Scientist: A tryptophan on one of the target's helices sits at the heart of this site, contacted by the nanobody's framework, CDR1 and CDR3. The target is a putative regulator protein: MYQSELLDAYKKAKNYVQDKQIAHDLNVNASRISEMRKGRRYISDSEAVFLAENSGIDPEIALLGCHADRNENPHIKGMWENIAKKV

The starting nanobody, numbered sequentially rather than by an antibody scheme, is: DVQLVESGGGSVQAGGSLRLSCAASGKTFDILIMGWFRQAPGKEREGVAAGLTRGDSTYYADSVKGRFTVSLDNAENTVYLQMNSLKPEDTALYYCAALKRRRSGGRAVGFDNYWGQGTQVTVSS

Modelled complex:
Amino acid sequence: MYQSELLDAYKKAKNYVQDKQIAHDLNVNASRISEMRKGRRYISDSEAVFLAENSGIDPEIALLGCHADRNENPHIKGMWENIAKKV
Amino acid sequence: DVQLVESGGGSVQAGGSLRLSCAASGKTFDILIMGWFRQAPGKEREGVAAGLTRGDSTYYADSVKGRFTVSLDNAENTVYLQMNSLKPEDTALYYCAALKRRRSGGRAVGFDNYWGQGTQVTVSS
Repeated sequence: MYQSELLDAYKKAKNYVQDKQIAHDLNVNASRISEMRKGRRYISDSEAVFLAENSGIDPEIALLGCHADRNENPHIKGMWENIAKKV
Repeated sequence: DVQLVESGGGSVQAGGSLRLSCAASGKTFDILIMGWFRQAPGKEREGVAAGLTRGDSTYYADSVKGRFTVSLDNAENTVYLQMNSLKPEDTALYYCAALKRRRSGGRAVGFDNYWGQGTQVTVSS
């Protein structure tokens, strides 16, 4: 999932060692980050922008990746993901 | 805020061709991707072909590569699907789709999917 890659990029940008440090910055429980990595909870659009801006990632790319993650139909998800990589 | 209207569906025999059109109207400036999906009876909806409204990038499902061509006319906000060498397994309801940027204060804050009502394509052997 794209959102796990976004969390990794943020963690690297902040020189964090633990995901709970990301949870603190997002004002959420540490379990929510674990759920996001497992695809059991989606990153919100506002969270995606925050993570991207603090990771040197274009917020539009992060918004698009997280939008693709939310599409439950694997054909829709795959199509949006493949096109988004070419933006 | 965006309306998509498909046309060009119909019945053809195997080996035939059809060209689908989809015109977008309304607030179309921020459409990033236009494309085509299809759904046959008893099957999941699948992506067929799509293209960026800015640039030359396109995507095709493996099942249609070499037979179908997607093209966009940005001046008319219209996407086309040229379907050649049609097979009975191409029979489906074909949907136009658009992926549009949502803005607030001049910045992107999300994306939304838009769907047409669908146009039927029937290929008989």

What surrounds that tryptophan?

Colleague: It is W80, in a hydrophobic stretch with the target's I76, M79 and I83. Nearby, CDR3 meets L63, L64 and H67, and its arginines pair with the acidic D45, E53 and E60. All structures and binding effects here are computed, not measured, and may be mistaken.

Scientist: Each step changes the binder and is compared with the baseline, the best design so far. What does Y59V do in CDR2?

Colleague: It is predicted to bind more tightly and becomes the baseline. Tyrosine lies against the target's M79, N82 and I83, while valine keeps N82 and I83 and trades M79 for K86. A compact side chain may fit this helix face better, although the binder's T58 loses its backbone hydrogen bond to K86.

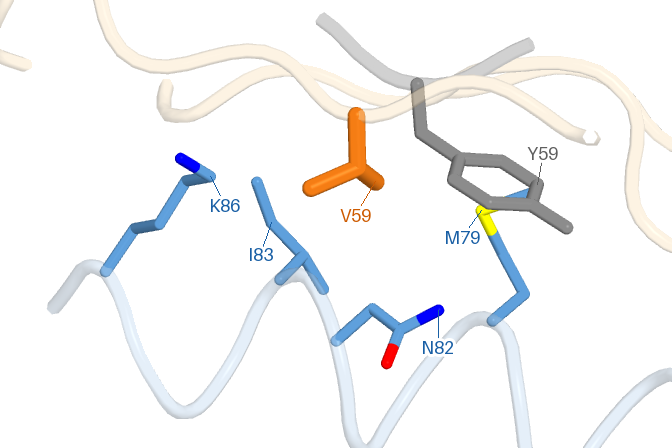
Y59V beside the target's M79, N82, I83 and K86, with the old side chain gray, the new one orange and target residues blue. Each close-up shows one of several predicted models, with close polar atoms joined by dashes; only those that persist from model to model count as bonds in the text.

Scientist: And R107I, in CDR3?

Colleague: Predicted binding is reduced. Arginine forms a salt bridge with the target's E53, and the uncharged isoleucine finds no lasting contact in its place. The lost pairing may contribute.

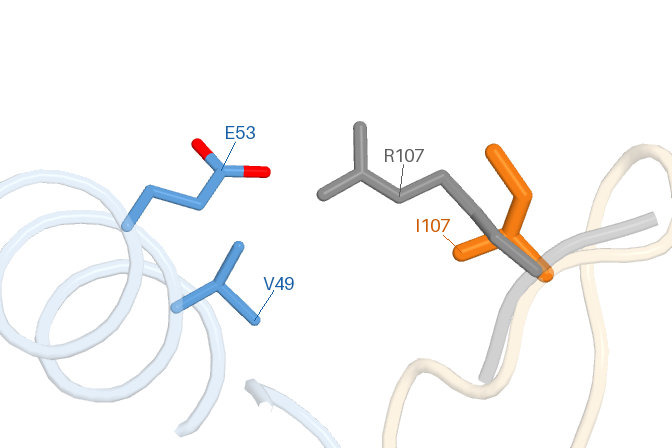
R107I near the target's V49 and E53.

Scientist: What about N113Y, later in that loop?

Colleague: I expect a much weaker binder. The small asparagine hydrogen-bonds to the target's H67. With tyrosine the complex cannot be modelled reliably, so crowding by the ring is only a guess.

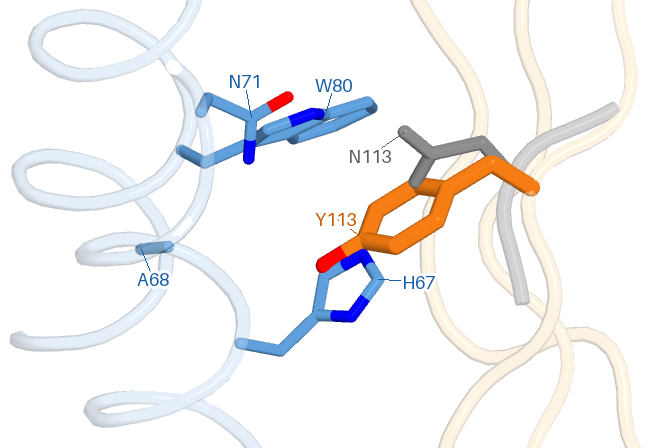
N113Y laid onto the earlier design's pose, with the target's H67, A68, N71 and W80.

Scientist: Back in CDR2, how does L52M fare?

Colleague: It is predicted to bind more weakly. Both side chains touch the target's I83 and V87. Elsewhere some contacts appear, while the binder's L99 loses the target's L64, so there is no clear explanation. Perhaps a branched side chain sits better than flexible methionine.

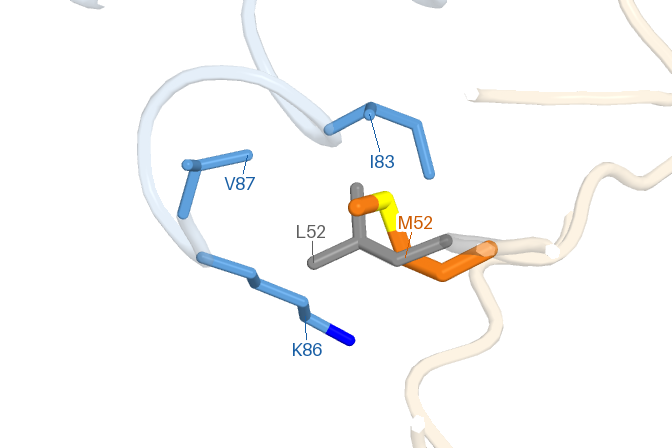
L52M with the target's I83, K86 and V87.

Scientist: What happens with F111W in CDR3?

Colleague: Predicted binding is greatly reduced. Tryptophan retains phenylalanine's contacts with the target's E60, L63, L64 and H67, even adding a hydrogen bond to the E60 backbone. But the binder's L99 parts from L64 and H67, suggesting that the larger ring disturbs nearby packing.

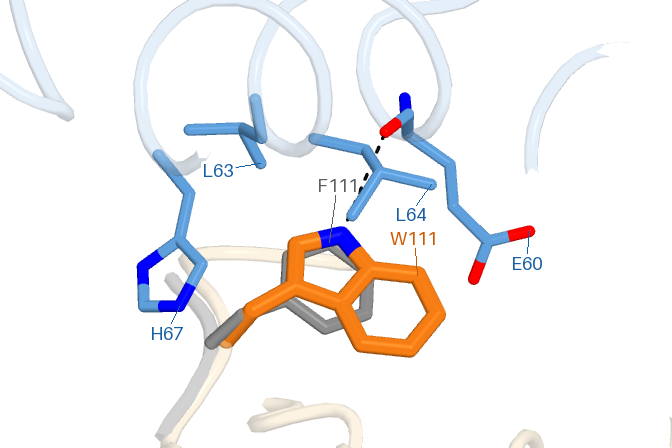
F111W among the target's E60, L63, L64 and H67.

Scientist: And next door, D112Y?

Colleague: The variant is expected to be a far weaker binder. Aspartate only grazes the target's H67, and tyrosine makes no consistent contact. The binder's A97 loses the target's W80, and F111 loses its backbone hydrogen bond to H67, so the effect may come through the loop's shape.

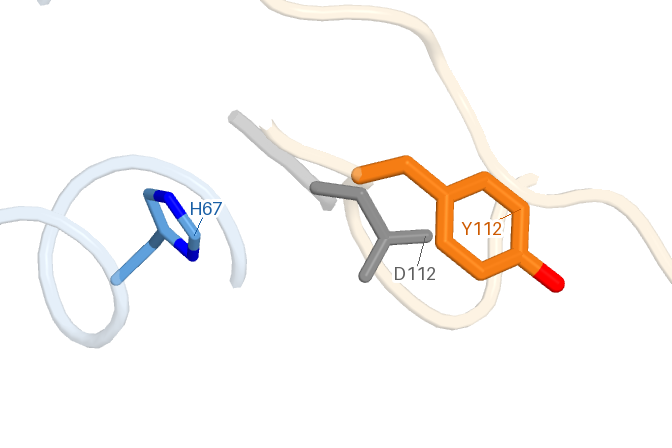
D112Y near the target's H67.

Scientist: How about L99F, near the start of CDR3?

Colleague: It is predicted to bind much more weakly. Leucine nestles against the target's L64, H67 and W80, whereas phenylalanine yields no trustworthy binding arrangement. The space probably suits leucine's size and shape.

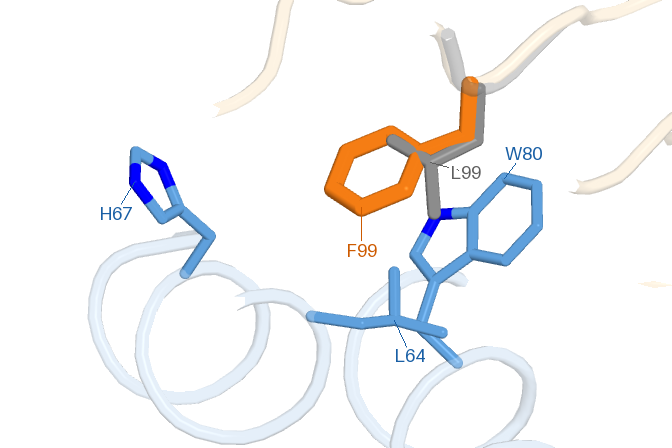
L99F with the target's L64, H67 and W80.

Scientist: What does R101H do in the same loop?

Colleague: Predicted binding drops sharply. Arginine rests along the target's E60 and forms a salt bridge with it. Histidine is shorter and mostly neutral, so it likely cannot supply that pairing, though its modelled placement is too uncertain to tell.

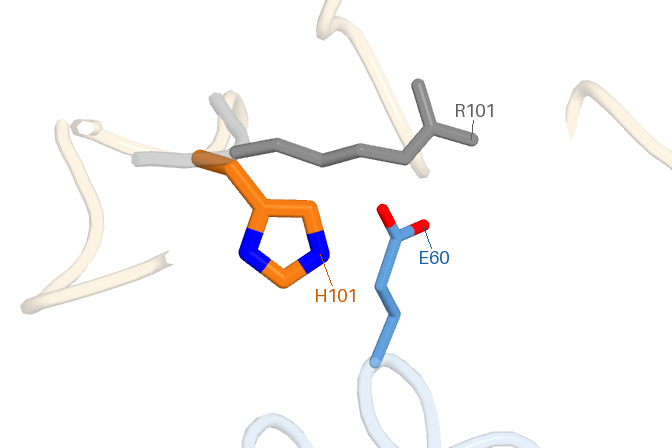
R101H beside the target's E60.

Scientist: And F111T?

Colleague: A much weaker binder is expected, and the complex is too uncertain to read contacts from. Small, polar threonine presumably cannot cover the target's L63 and L64 as phenylalanine does.

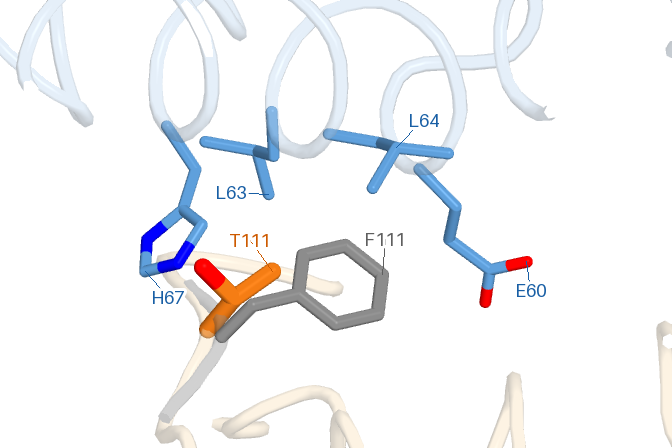
F111T with the target's E60, L63, L64 and H67.

Scientist: What comes of A50V in CDR2?

Colleague: Predicted binding is improved, and the change joins Y59V in the baseline. Alanine touches the target's M79, while valine also reaches I83, plausibly filling a hydrophobic gap. The binder's G47 gains a backbone hydrogen bond with the target's H75, T58 recovers its bond to K86, and V59 now meets M79.

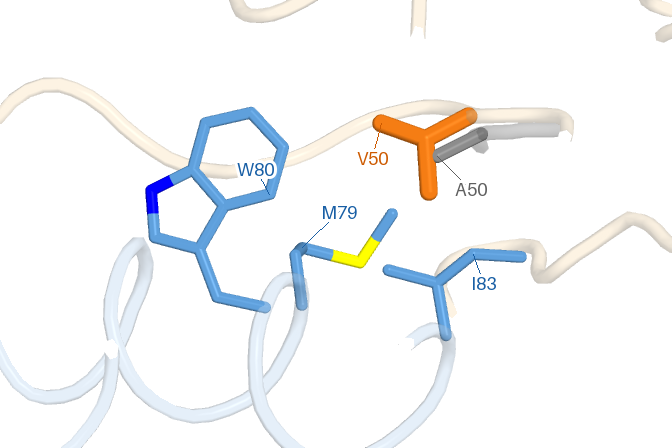
A50V facing the target's M79, W80 and I83.

Scientist: How does V109F in CDR3 compare with that baseline?

Colleague: It is predicted to bind more weakly. Like valine, phenylalanine merely brushes the target's D45 and L63, so the ring adds no real packing. The binder's W115 loses the target's I76, but the link to this change is unclear.

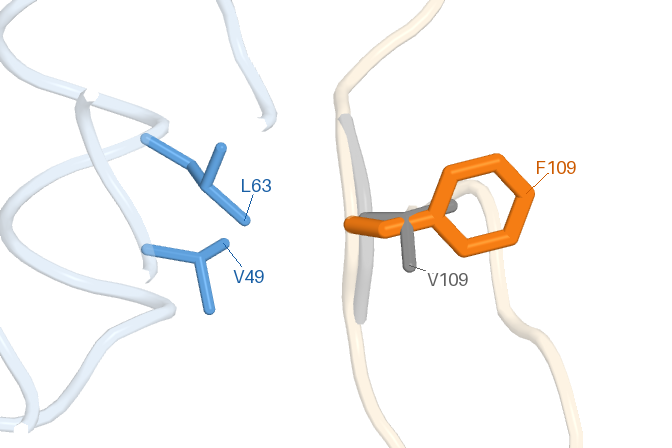
V109F near the target's V49 and L63.

Scientist: What about R101M?

Colleague: I expect a far weaker binder. Methionine still touches the target's E60 and adds L63, but cannot form a salt bridge. The binder's R103 pairs with E60 instead, yet the hydrogen bonds from T58 to K86 and N113 to H67 disappear. Together with histidine, this suggests that position 101 itself needs a long, positive side chain.

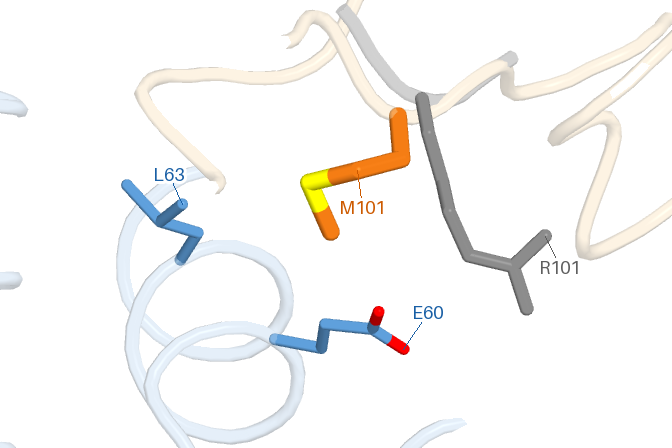
R101M with the target's E60 and L63.

Scientist: And R107V?

Colleague: Predicted binding is essentially unchanged, so the baseline keeps arginine. Valine gives up the salt bridge to the target's E53 and gains nothing steady, just as isoleucine does. That bridge therefore seems dispensable, at least in this baseline, and the contacts don't explain why the two steps differ.

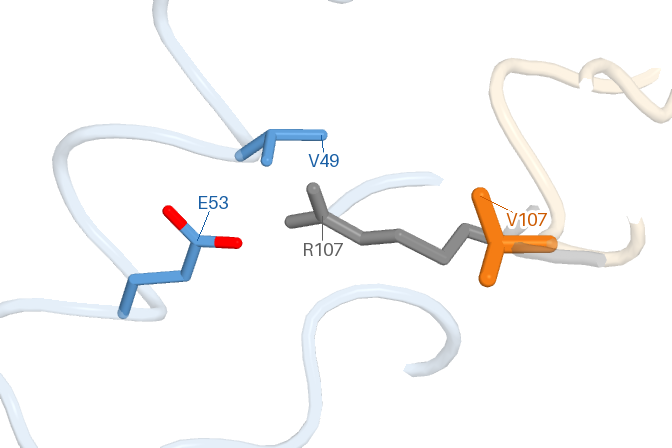
R107V near the target's V49 and E53.

Scientist: What does F111I do?

Colleague: It is predicted to bind more tightly and is carried forward. Isoleucine keeps the target's L63, L64 and H67 but lets go of E60. The binder's L32 now meets E60 and L64, and N113 settles against H67. Given tryptophan and threonine, a medium-sized hydrophobic side chain seems to cover the patch while leaving its neighbours room.

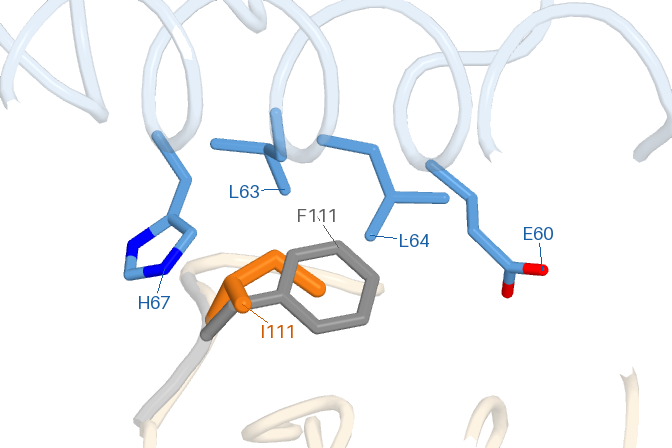
F111I among the target's E60, L63, L64 and H67.

Scientist: How does L99G turn out?

Colleague: Predicted binding is greatly reduced, with no dependable model of the complex. In this baseline leucine contacts the target's H67 and W80. Glycine removes that side chain and may loosen the loop. Since phenylalanine also fares poorly, a close fit probably matters.

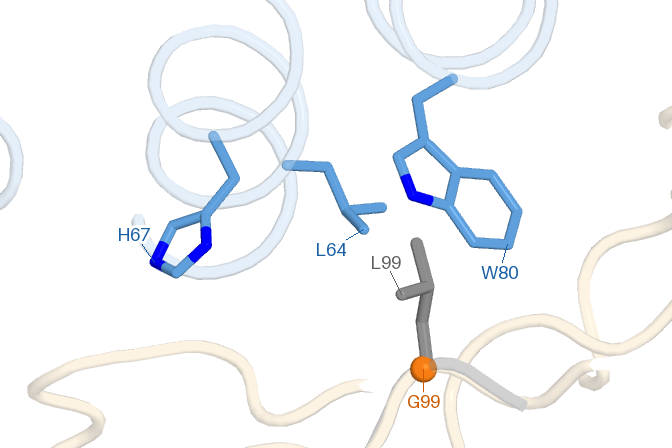
L99G with the target's L64, H67 and W80.

Scientist: And L52I?

Colleague: It is expected to bind about as well, so leucine stays. Both touch the target's I83, K86 and V87, consistent with this spot accepting either branched shape.

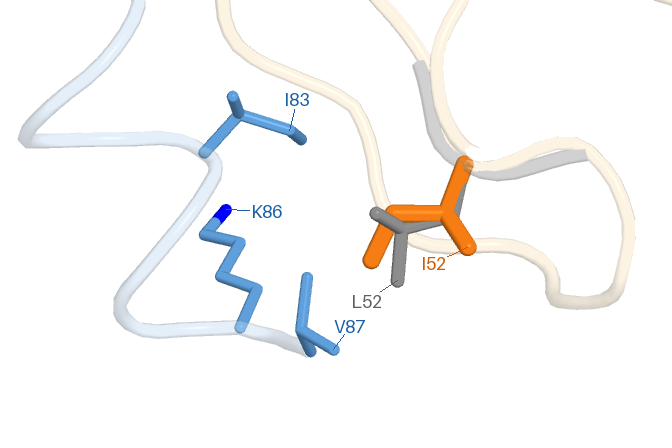
L52I beside the target's I83, K86 and V87.

Scientist: Which design is best overall?

Colleague: The one carrying A50V/Y59V/F111I, which is predicted to bind much more tightly than the start and has a confidently modelled interface. Its sequence is: DVQLVESGGGSVQAGGSLRLSCAASGKTFDILIMGWFRQAPGKEREGVAVGLTRGDSTVYADSVKGRFTVSLDNAENTVYLQMNSLKPEDTALYYCAALKRRRSGGRAVGIDNYWGQGTQVTVSS

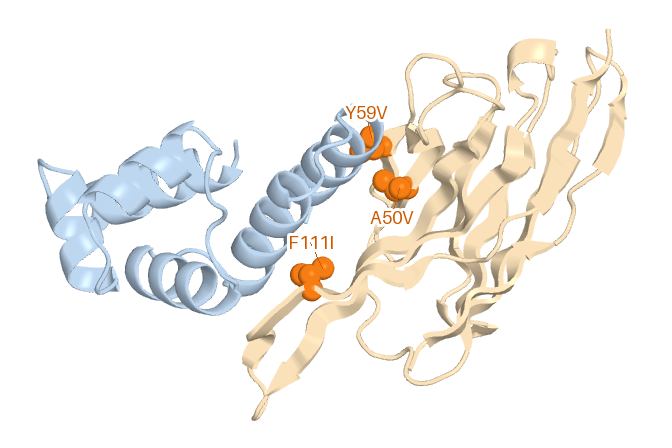
The final complex, with the target pale blue, the binder pale orange and the side chains of A50V/Y59V/F111I as orange spheres.

Scientist: So what does this target want from a binder?

Colleague: The predictions favor closely fitted hydrophobic side chains. Valines at binder positions 50 and 59, with leucine or isoleucine at 52, cover the target's surface from M79 to V87. L99 meets the target's H67 and W80, and I111 covers L63, L64 and H67. The binder's I33 and F37 also contact W80, though no step tests them.

Among polar contacts, the predictions favor keeping the binder's R101 for the target's E60 and N113 for H67. R107's salt bridge to E53 looks less important, and R102's to D45 is untested. They argue against new or larger aromatic rings at CDR3 positions 99, 109, 111, 112 and 113, methionine at 52, losing the charge at 101, and shrinking to glycine at 99 or threonine at 111.